Our target was a DUF2513 domain-containing protein from Nitrospira: MTMSIAIDRAHIQRVLTALRERGTRCPLESIEGLCSDLTTDQIFLAVDYLTRKGQVCLTLDTDRNYWVQA

Our starting binder was this nanobody, numbered sequentially along the chain: EVQLVESGGGLVKPGGSLRLSCAASGFTSDILEMAWFRQAPGKEREFVSAIIVGGTTFYADSVKGRFTISRDNAKNSLYLQMNSLRAEDTAVYYCAANVDLRGLISFDYWGQGTLVTVSS

Modelled complex:
């Protein structure tokens, strides 16, 4: 079953830009601090979209921490 | 066979509470992410809440402060405690799960849903 979610291109670009400006991997939970103008679900949806499109890399380390890098 | 089975839906008055459960069975790998989604009549399925590896939780703004997601790894079960329910929470609620990292809310496994109706 394919998930259908409404996604705002402006929120996607805002998150992508913030991650690119950081230049290093970012803890998933820290993106709220980088994009304080966005809600948790807007960030979550944007990261999911960007991961599926290959524009960011989502990884899970051995300590069970999620990392995002553009 | 992999199955996710939701339960706990029903009819409740505004301001009331319900607790949804999702039992996972047949998985041969550890489940990484689990989540709740909902779909109201005539609307697209929308994200409600997720719990990821390590126990970090996420909530849609529309439910934050009212809903609490939790997971029992020993029972392979997911829960959603829904408080202060409103008419707009009326929907079919779906449990979802992943065994591979694919994204945060891009799930391959879905339950059949349980209906929650909030009405006077």
């Amino acid at each position: 079953m394919t998930m259908s979610i409404a996604i705002d291109r402006a929120h996607i670009q805002r998150v992508l830009t913030a991650l690119r400006e950081r230049g290093t991997r970012c803890p998933l939970e820290s993106i709220e601090g980088l994009c304080s103008d966005l809600t948790t679900d807007q960030i979550f949806l944007a990261v999911d979209y960007l991961t599926r499109k290959g524009q960011v890399c989502l990884t899970l380390d051995t300590d069970r921490n999620y990392w995002v890098q553009a | 066979e992999v199955q996710l089975v939701e339960s706990g839906g029903g009819l409740v008055k505004p301001g009331g509470s319900l607790r949804l459960s999702c039992a996972a069975s047949g998985f041969t790998s550890d489940i990484l992410e689990m989540a709740w989604f909902r779909q109201a009549p005539g609307k697209e399925r929308e994200f409600v809440s997720a719990i990821i590896v390590g126990g970090t939780t996420f909530y849609a703004d529309s439910v934050k402060g009212r809903f609490t997601i939790s997971r029992d790894n020993a029972k392979n079960s997911l829960y959603l405690q829904m408080n202060s329910l409103r008419a707009e929470d009326t929907a079919v609620y779906y449990c979802a799960a992943n065994v591979d990292l694919r994204g945060l809310i891009s799930f391959d496994y879905w339950g059949q849903g349980t209906l929650v109706t909030v009405s006077s």

Every structure and outcome here came from a model's prediction, and none from an experiment.

Carrying A50W/L104F, the first candidate formed a complex predicted to be about as stable as that of the starting design, our baseline. In the binder's CDR2, A50 had rested on target F44, whereas tryptophan met target L28. In CDR3, phenylalanine at 104 kept most of leucine's hydrophobic partners but lost target Y66. The larger side chains rearranged the packing with no evident net gain.

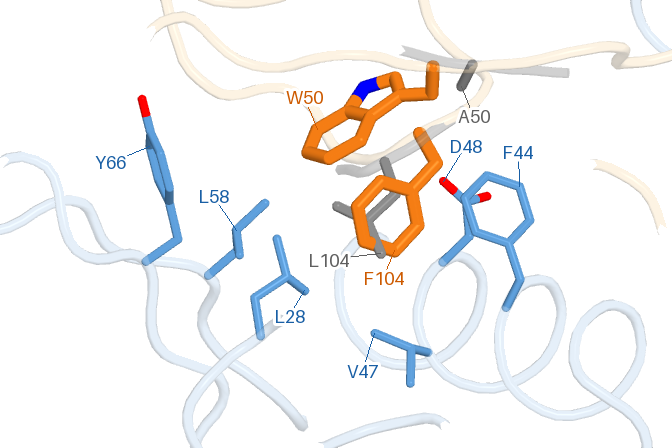
A50W/L104F, with old side chains gray, new ones orange, and target L28, F44, V47, D48, L58 and Y66 blue. Each close-up shows one of several predicted models, with close polar atoms joined by dashes; the text goes by what most predictions agree on, which may be fewer bonds.

The I105Y/S106N swaps seemed to hurt predicted binding. In the baseline, binder I105 lay against target I5, F44 and L45, while S106 hydrogen-bonded to target D48 and R52. The candidate could not be placed reliably, so we can only suspect that this stretch of CDR3 lacked room for one or both larger side chains.

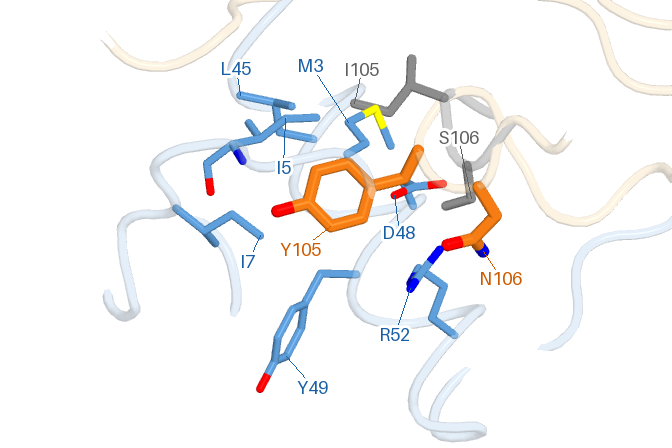
I105Y/S106N laid onto the baseline's pose, with target I5, L45, D48 and R52.

Under I52L/F58I, predicted binding was better, and this candidate became the baseline. Leucine at binder position 52 kept the contact with target Y66 and also reached F44. Isoleucine at 58 stayed on target F44 and traded T40 for D41. Leucine may have fitted well between the two aromatic rings, though neither swap was tested alone.

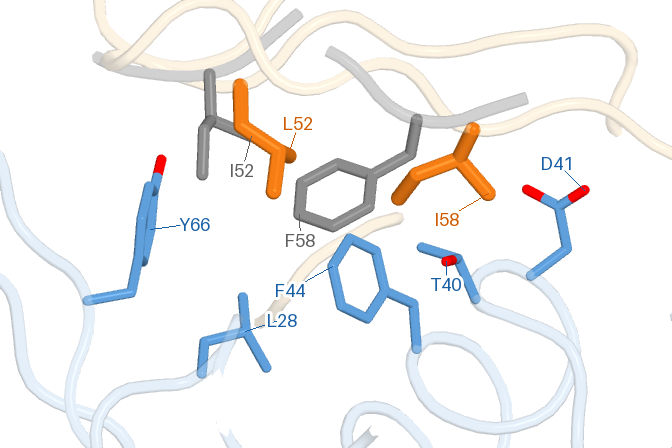
I52L/F58I beside target T40, D41, F44 and Y66.

With V53L/I105G, the modelled complex appeared less stable than the baseline. Binder V53 had nestled against target L60, R64 and Y66, and I105 against target I5 and D48. Glycine removes a side chain and loosens the backbone, a plausible cost, but no dependable structure emerged and the swap at 53 could also have mattered.

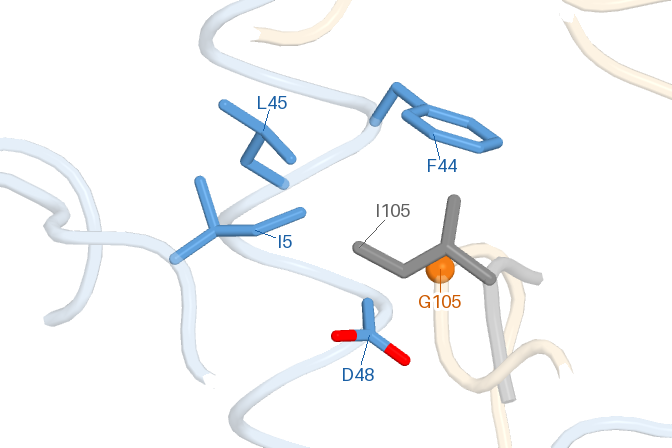
I105G with target I5, F44, L45 and D48.

The L32F/Y59R/G103D combination seemed to weaken binding in the model. Beforehand, binder L32 touched target L60, the backbone of Y59 bonded to target D41, and G103 grazed target D48 and L58. An aspartate so near D48 might have been repelled, although the new arrangement was too uncertain to show it.

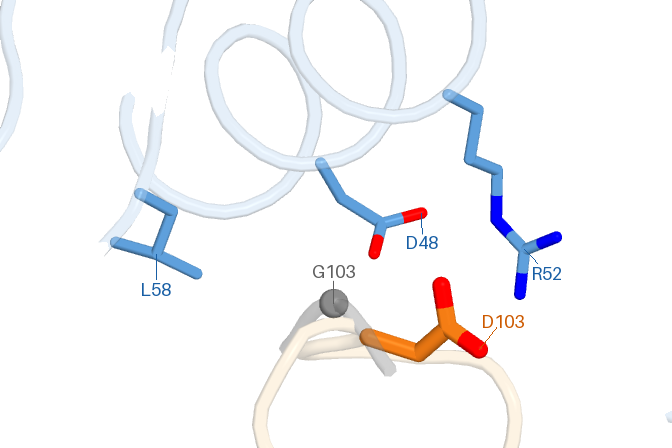
G103D near target D48, R52 and L58.

Under L52F/I58T/L101F, computed binding was far worse. Binder L52 and I58 had shared target F44, while L101 lay along the target strand at L58, T59 and L60 and touched Y66. The model settled on no clear pose. Perhaps two new rings crowded the area around Y66, or threonine offered F44 too little hydrophobic surface.

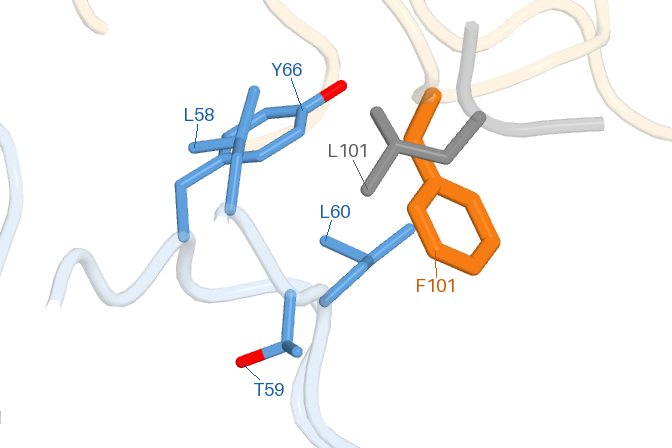
L101F alongside target L58, T59, L60 and Y66.

Carrying I58F/Y59S/L104I, the predicted complex looked about as stable as the baseline, which stayed in place. Phenylalanine at 58 returned to target T40 and F44, and position 59 lost its backbone bond to target D41. Isoleucine at 104 lost target Y66 but still met L28, F44, V47 and L58. Each swap may have been neutral, or their effects may have cancelled.

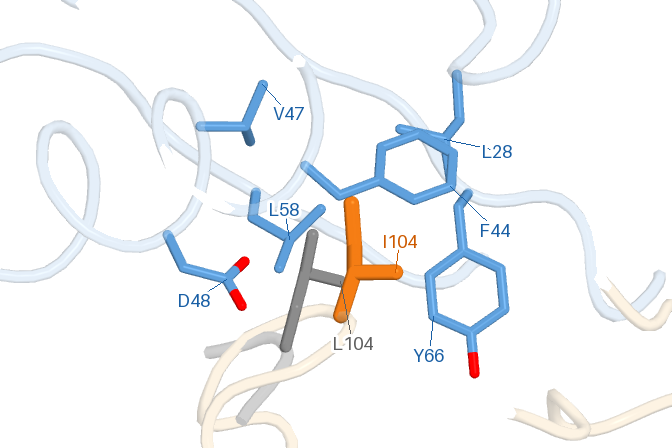
L104I among target L28, F44, V47, D48, L58 and Y66.

The L32F/L52I/V53N swaps were predicted to hurt badly. The original binder residues had together covered target F44, L60, R64 and Y66, and their replacements gave no trustworthy pose. Putting polar asparagine where valine had met a leucine and an aromatic ring was one possible cause.

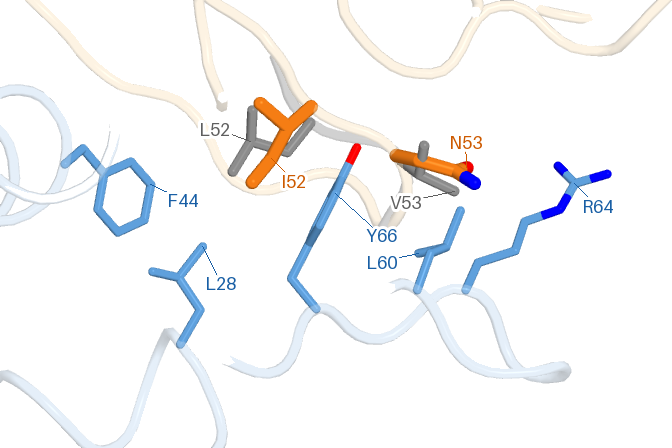
L52I/V53N with target F44, L60, R64 and Y66.

Under L52M alone, modelled binding was worse. Methionine touched target F44 and Y66 just as leucine had, and binder T56 even gained a hydrogen bond to target E29, so the contacts did not explain the loss. A more flexible side chain may simply have cost more to hold still.

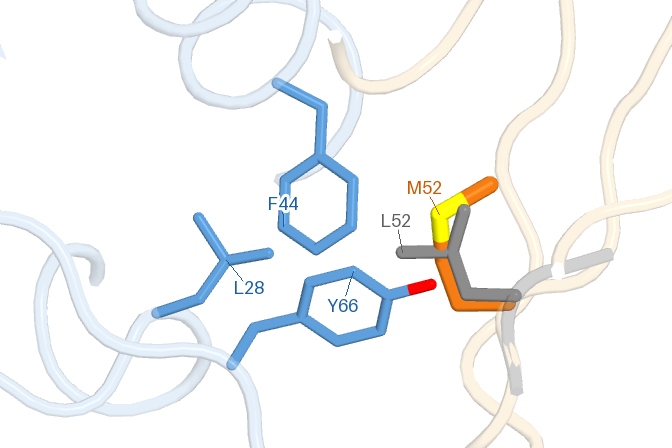
L52M beside target L28, F44 and Y66.

Carrying E33Q, the complex was predicted to be far more stable, and it became the baseline. This CDR1 residue lay against target Y66 and hydrogen-bonded to it both before and after. Elsewhere, binder T56 gained a hydrogen bond to target E29, I105 reached target F44, and the S106 backbone bonded to target D48, while L32 left target L60. Glutamine has nearly glutamate's shape, so it probably kept the bond while avoiding the cost of partly burying a charge.

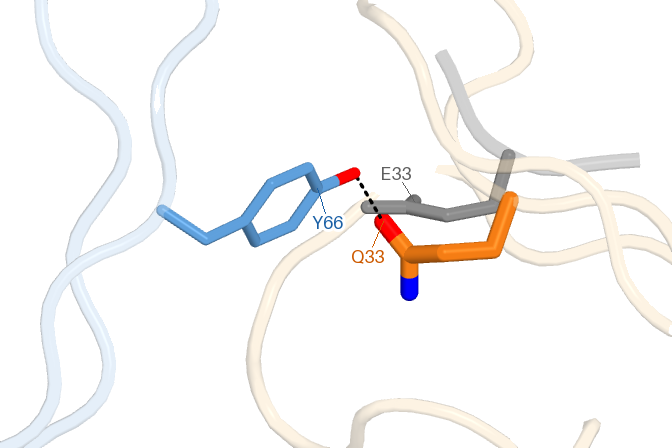
E33Q next to target Y66.

The Y59S/G103N/S106T swaps seemed to lower predicted affinity. Binder position 59 only brushed target D41 either way. Asparagine at 103 leaned on target R52, which glycine had hardly reached. Threonine at 106 kept serine's side-chain bonds to target D48 and R52 but lost the backbone bond to R52, so added bulk may have disturbed the loop's fit.

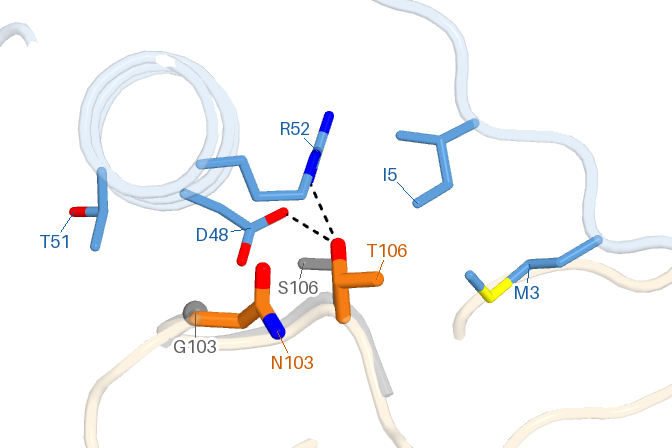
G103N/S106T near target D48, T51 and R52.

Under I58F/V99T/L101I, predicted binding was far better, giving us a new baseline. Where binder I58 had touched target D41 and F44, phenylalanine spread across L28, E29, E32, T40 and F44. Position 99 had no lasting target contact before or after, and I101 kept leucine's partners, target L58, T59, L60 and Y66. Next door, binder R102 gained contact with target T51 and a backbone bond to R52, although V53 and T56 lost hydrogen bonds. Broader aromatic packing and a better seated CDR3 could both have contributed.

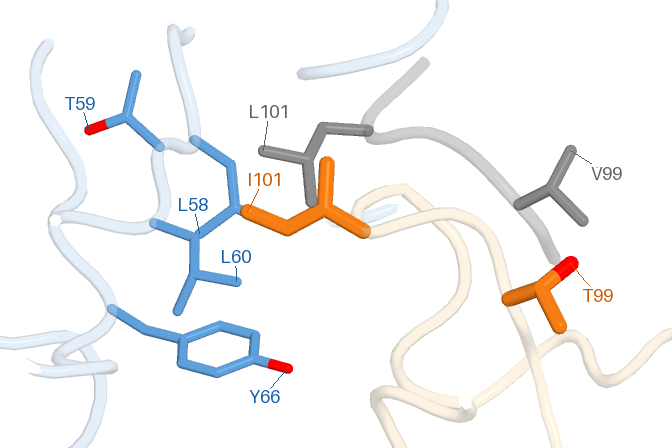
V99T/L101I with target L58, T59, L60 and Y66.

With T56I, the computed complex appeared less stable than the baseline. Both side chains touched target E29, but isoleucine offered that carboxylate no hydroxyl, probably a poorer match. Binder R102 also lost its backbone bond to target R52.

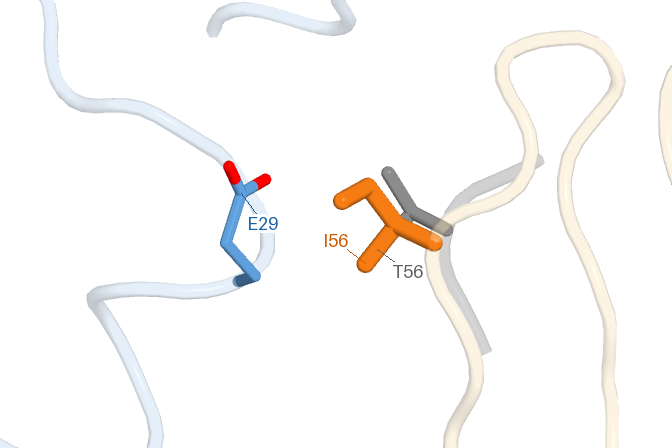
T56I beside target E29.

The I101V swap seemed to make little difference to predicted binding, so I101 stayed. Valine held on to target T59, L60 and Y66 but fell short of L58, and binder R102 again lost its bond to target R52. Apparently neither contact was essential.

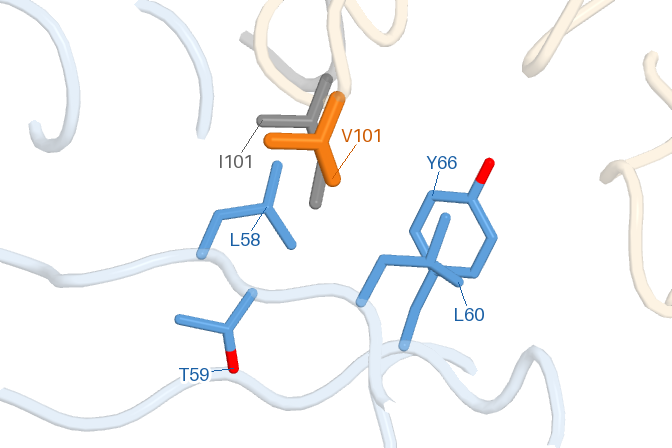
I101V alongside target L58, T59, L60 and Y66.

Under L52I/G103H/L104N, binding was expected to be far worse. Binder L52 had touched target Y66, G103 had skimmed target D48, and L104 had sat among target L28, F44, V47 and L58. Asparagine would suit that greasy patch poorly, and histidine might not fit where glycine did, but without a reliable structure these remained guesses.

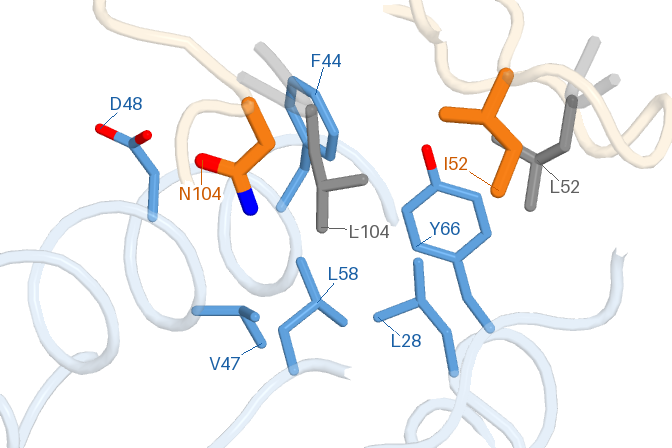
L52I/L104N among target L28, F44, V47, L58 and Y66.

Carrying V53F/I101V/L104V, the modelled complex appeared far less stable than the baseline. Phenylalanine at 53 gained a backbone bond to target Y66 but left L60. Valine at 101 lost target T59 and Y66, and valine at 104 no longer reached target V47. Since I101V alone had been tolerated, the damage probably came from the other swaps or from the combination.

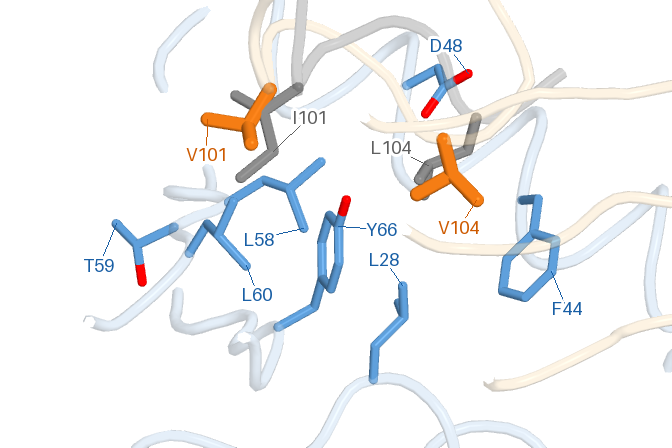
I101V/L104V with target L28, F44, L58, T59, L60 and Y66.

The L32I/V53P pair seemed to do great harm to computed binding. Binder residue 32 moved from target L60 to Y66, while proline kept valine's partners, target L60, R64 and Y66. Binder G54 gained a backbone bond to target R64, but I101 lost target L58 and R102 its bond to target R52. Proline may have strained CDR2, as the contacts hardly accounted for so large a drop.

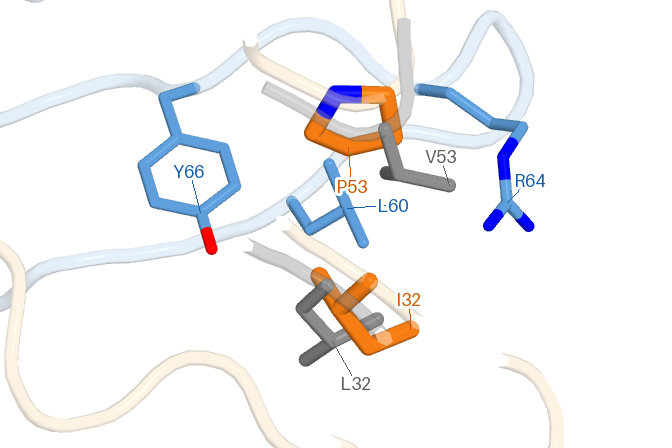
L32I/V53P near target L60, R64 and Y66.

Under I101L, predicted binding was far worse. Leucine touched the same target residues, L58, T59, L60 and Y66, yet binder R102 lost both its contact with target T51 and its bond to R52. This reversal isolated position 101 and suggested that L101I had mattered in the earlier gain. Isoleucine and valine both branch at the beta carbon, and that shape may have set the loop in a way leucine could not.

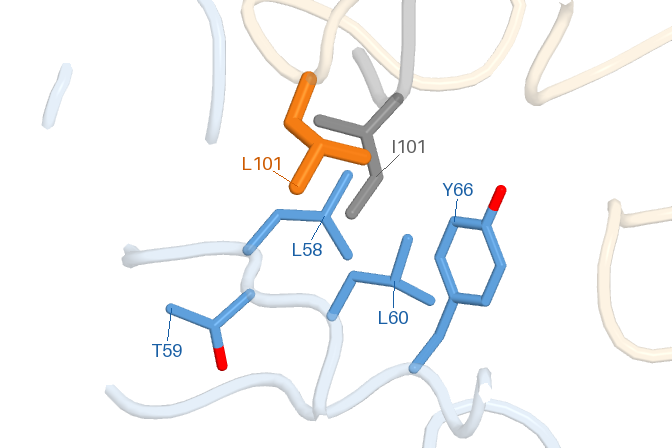
I101L alongside target L58, T59, L60 and Y66.

Carrying Q33N/I101V/I105L, the complex appeared far less stable in the prediction. Asparagine at 33 still bonded to target Y66, valine at 101 lost target T59, and leucine at 105 gave up target D41 and L45 while adding a backbone bond to R52. Binder F58 also slipped off target E29 and E32. These conservative swaps may together have shifted how the binder sat.

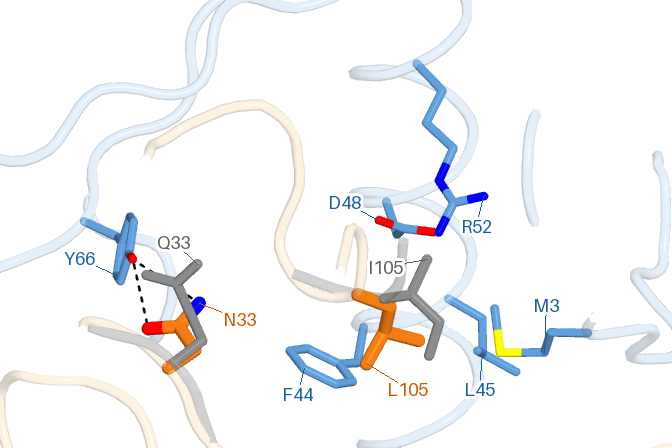
Q33N/I105L, with the baseline laid onto the new pose, near target F44, L45, D48, R52 and Y66.

The best design of the series was therefore the I58F/V99T/L101I candidate, predicted to bind far better than the start and with a confidently modelled interface. Position 58 had returned to phenylalanine, leaving E33Q/I52L/V99T/L101I as the net difference: EVQLVESGGGLVKPGGSLRLSCAASGFTSDILQMAWFRQAPGKEREFVSAILVGGTTFYADSVKGRFTISRDNAKNSLYLQMNSLRAEDTAVYYCAANTDIRGLISFDYWGQGTLVTVSS

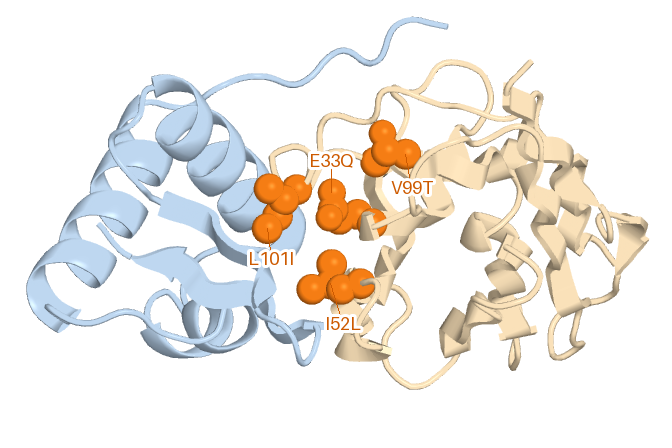
The whole final complex, target pale blue and binder pale orange, with the E33Q/I52L/V99T/L101I side chains as orange spheres.

So what did this target want from a binder? The predictions favored closely fitted hydrophobic side chains on two neighboring surfaces. On the helical surface around target L28 and F44, that meant an aromatic F58, a hydrophobic residue at least as large as leucine at 104, and isoleucine at 105, with the binder's backbone from 104 to 106 bonding to target D48. On the strands around target L60 and Y66, it meant leucine at 52, valine at 53 and a beta-branched isoleucine or valine at 101. They also favored neutral polar residues at two places, Q33 against target Y66 and T56 beside target E29.

The clearest things to avoid, each isolated by a single swap, were glutamate at 33, methionine at 52, isoleucine at 56 and leucine at 101. Less certainly, because the swaps came in groups, the predictions disfavored replacing binder V53 or I105, enlarging G103 or S106, and making position 104 small or polar.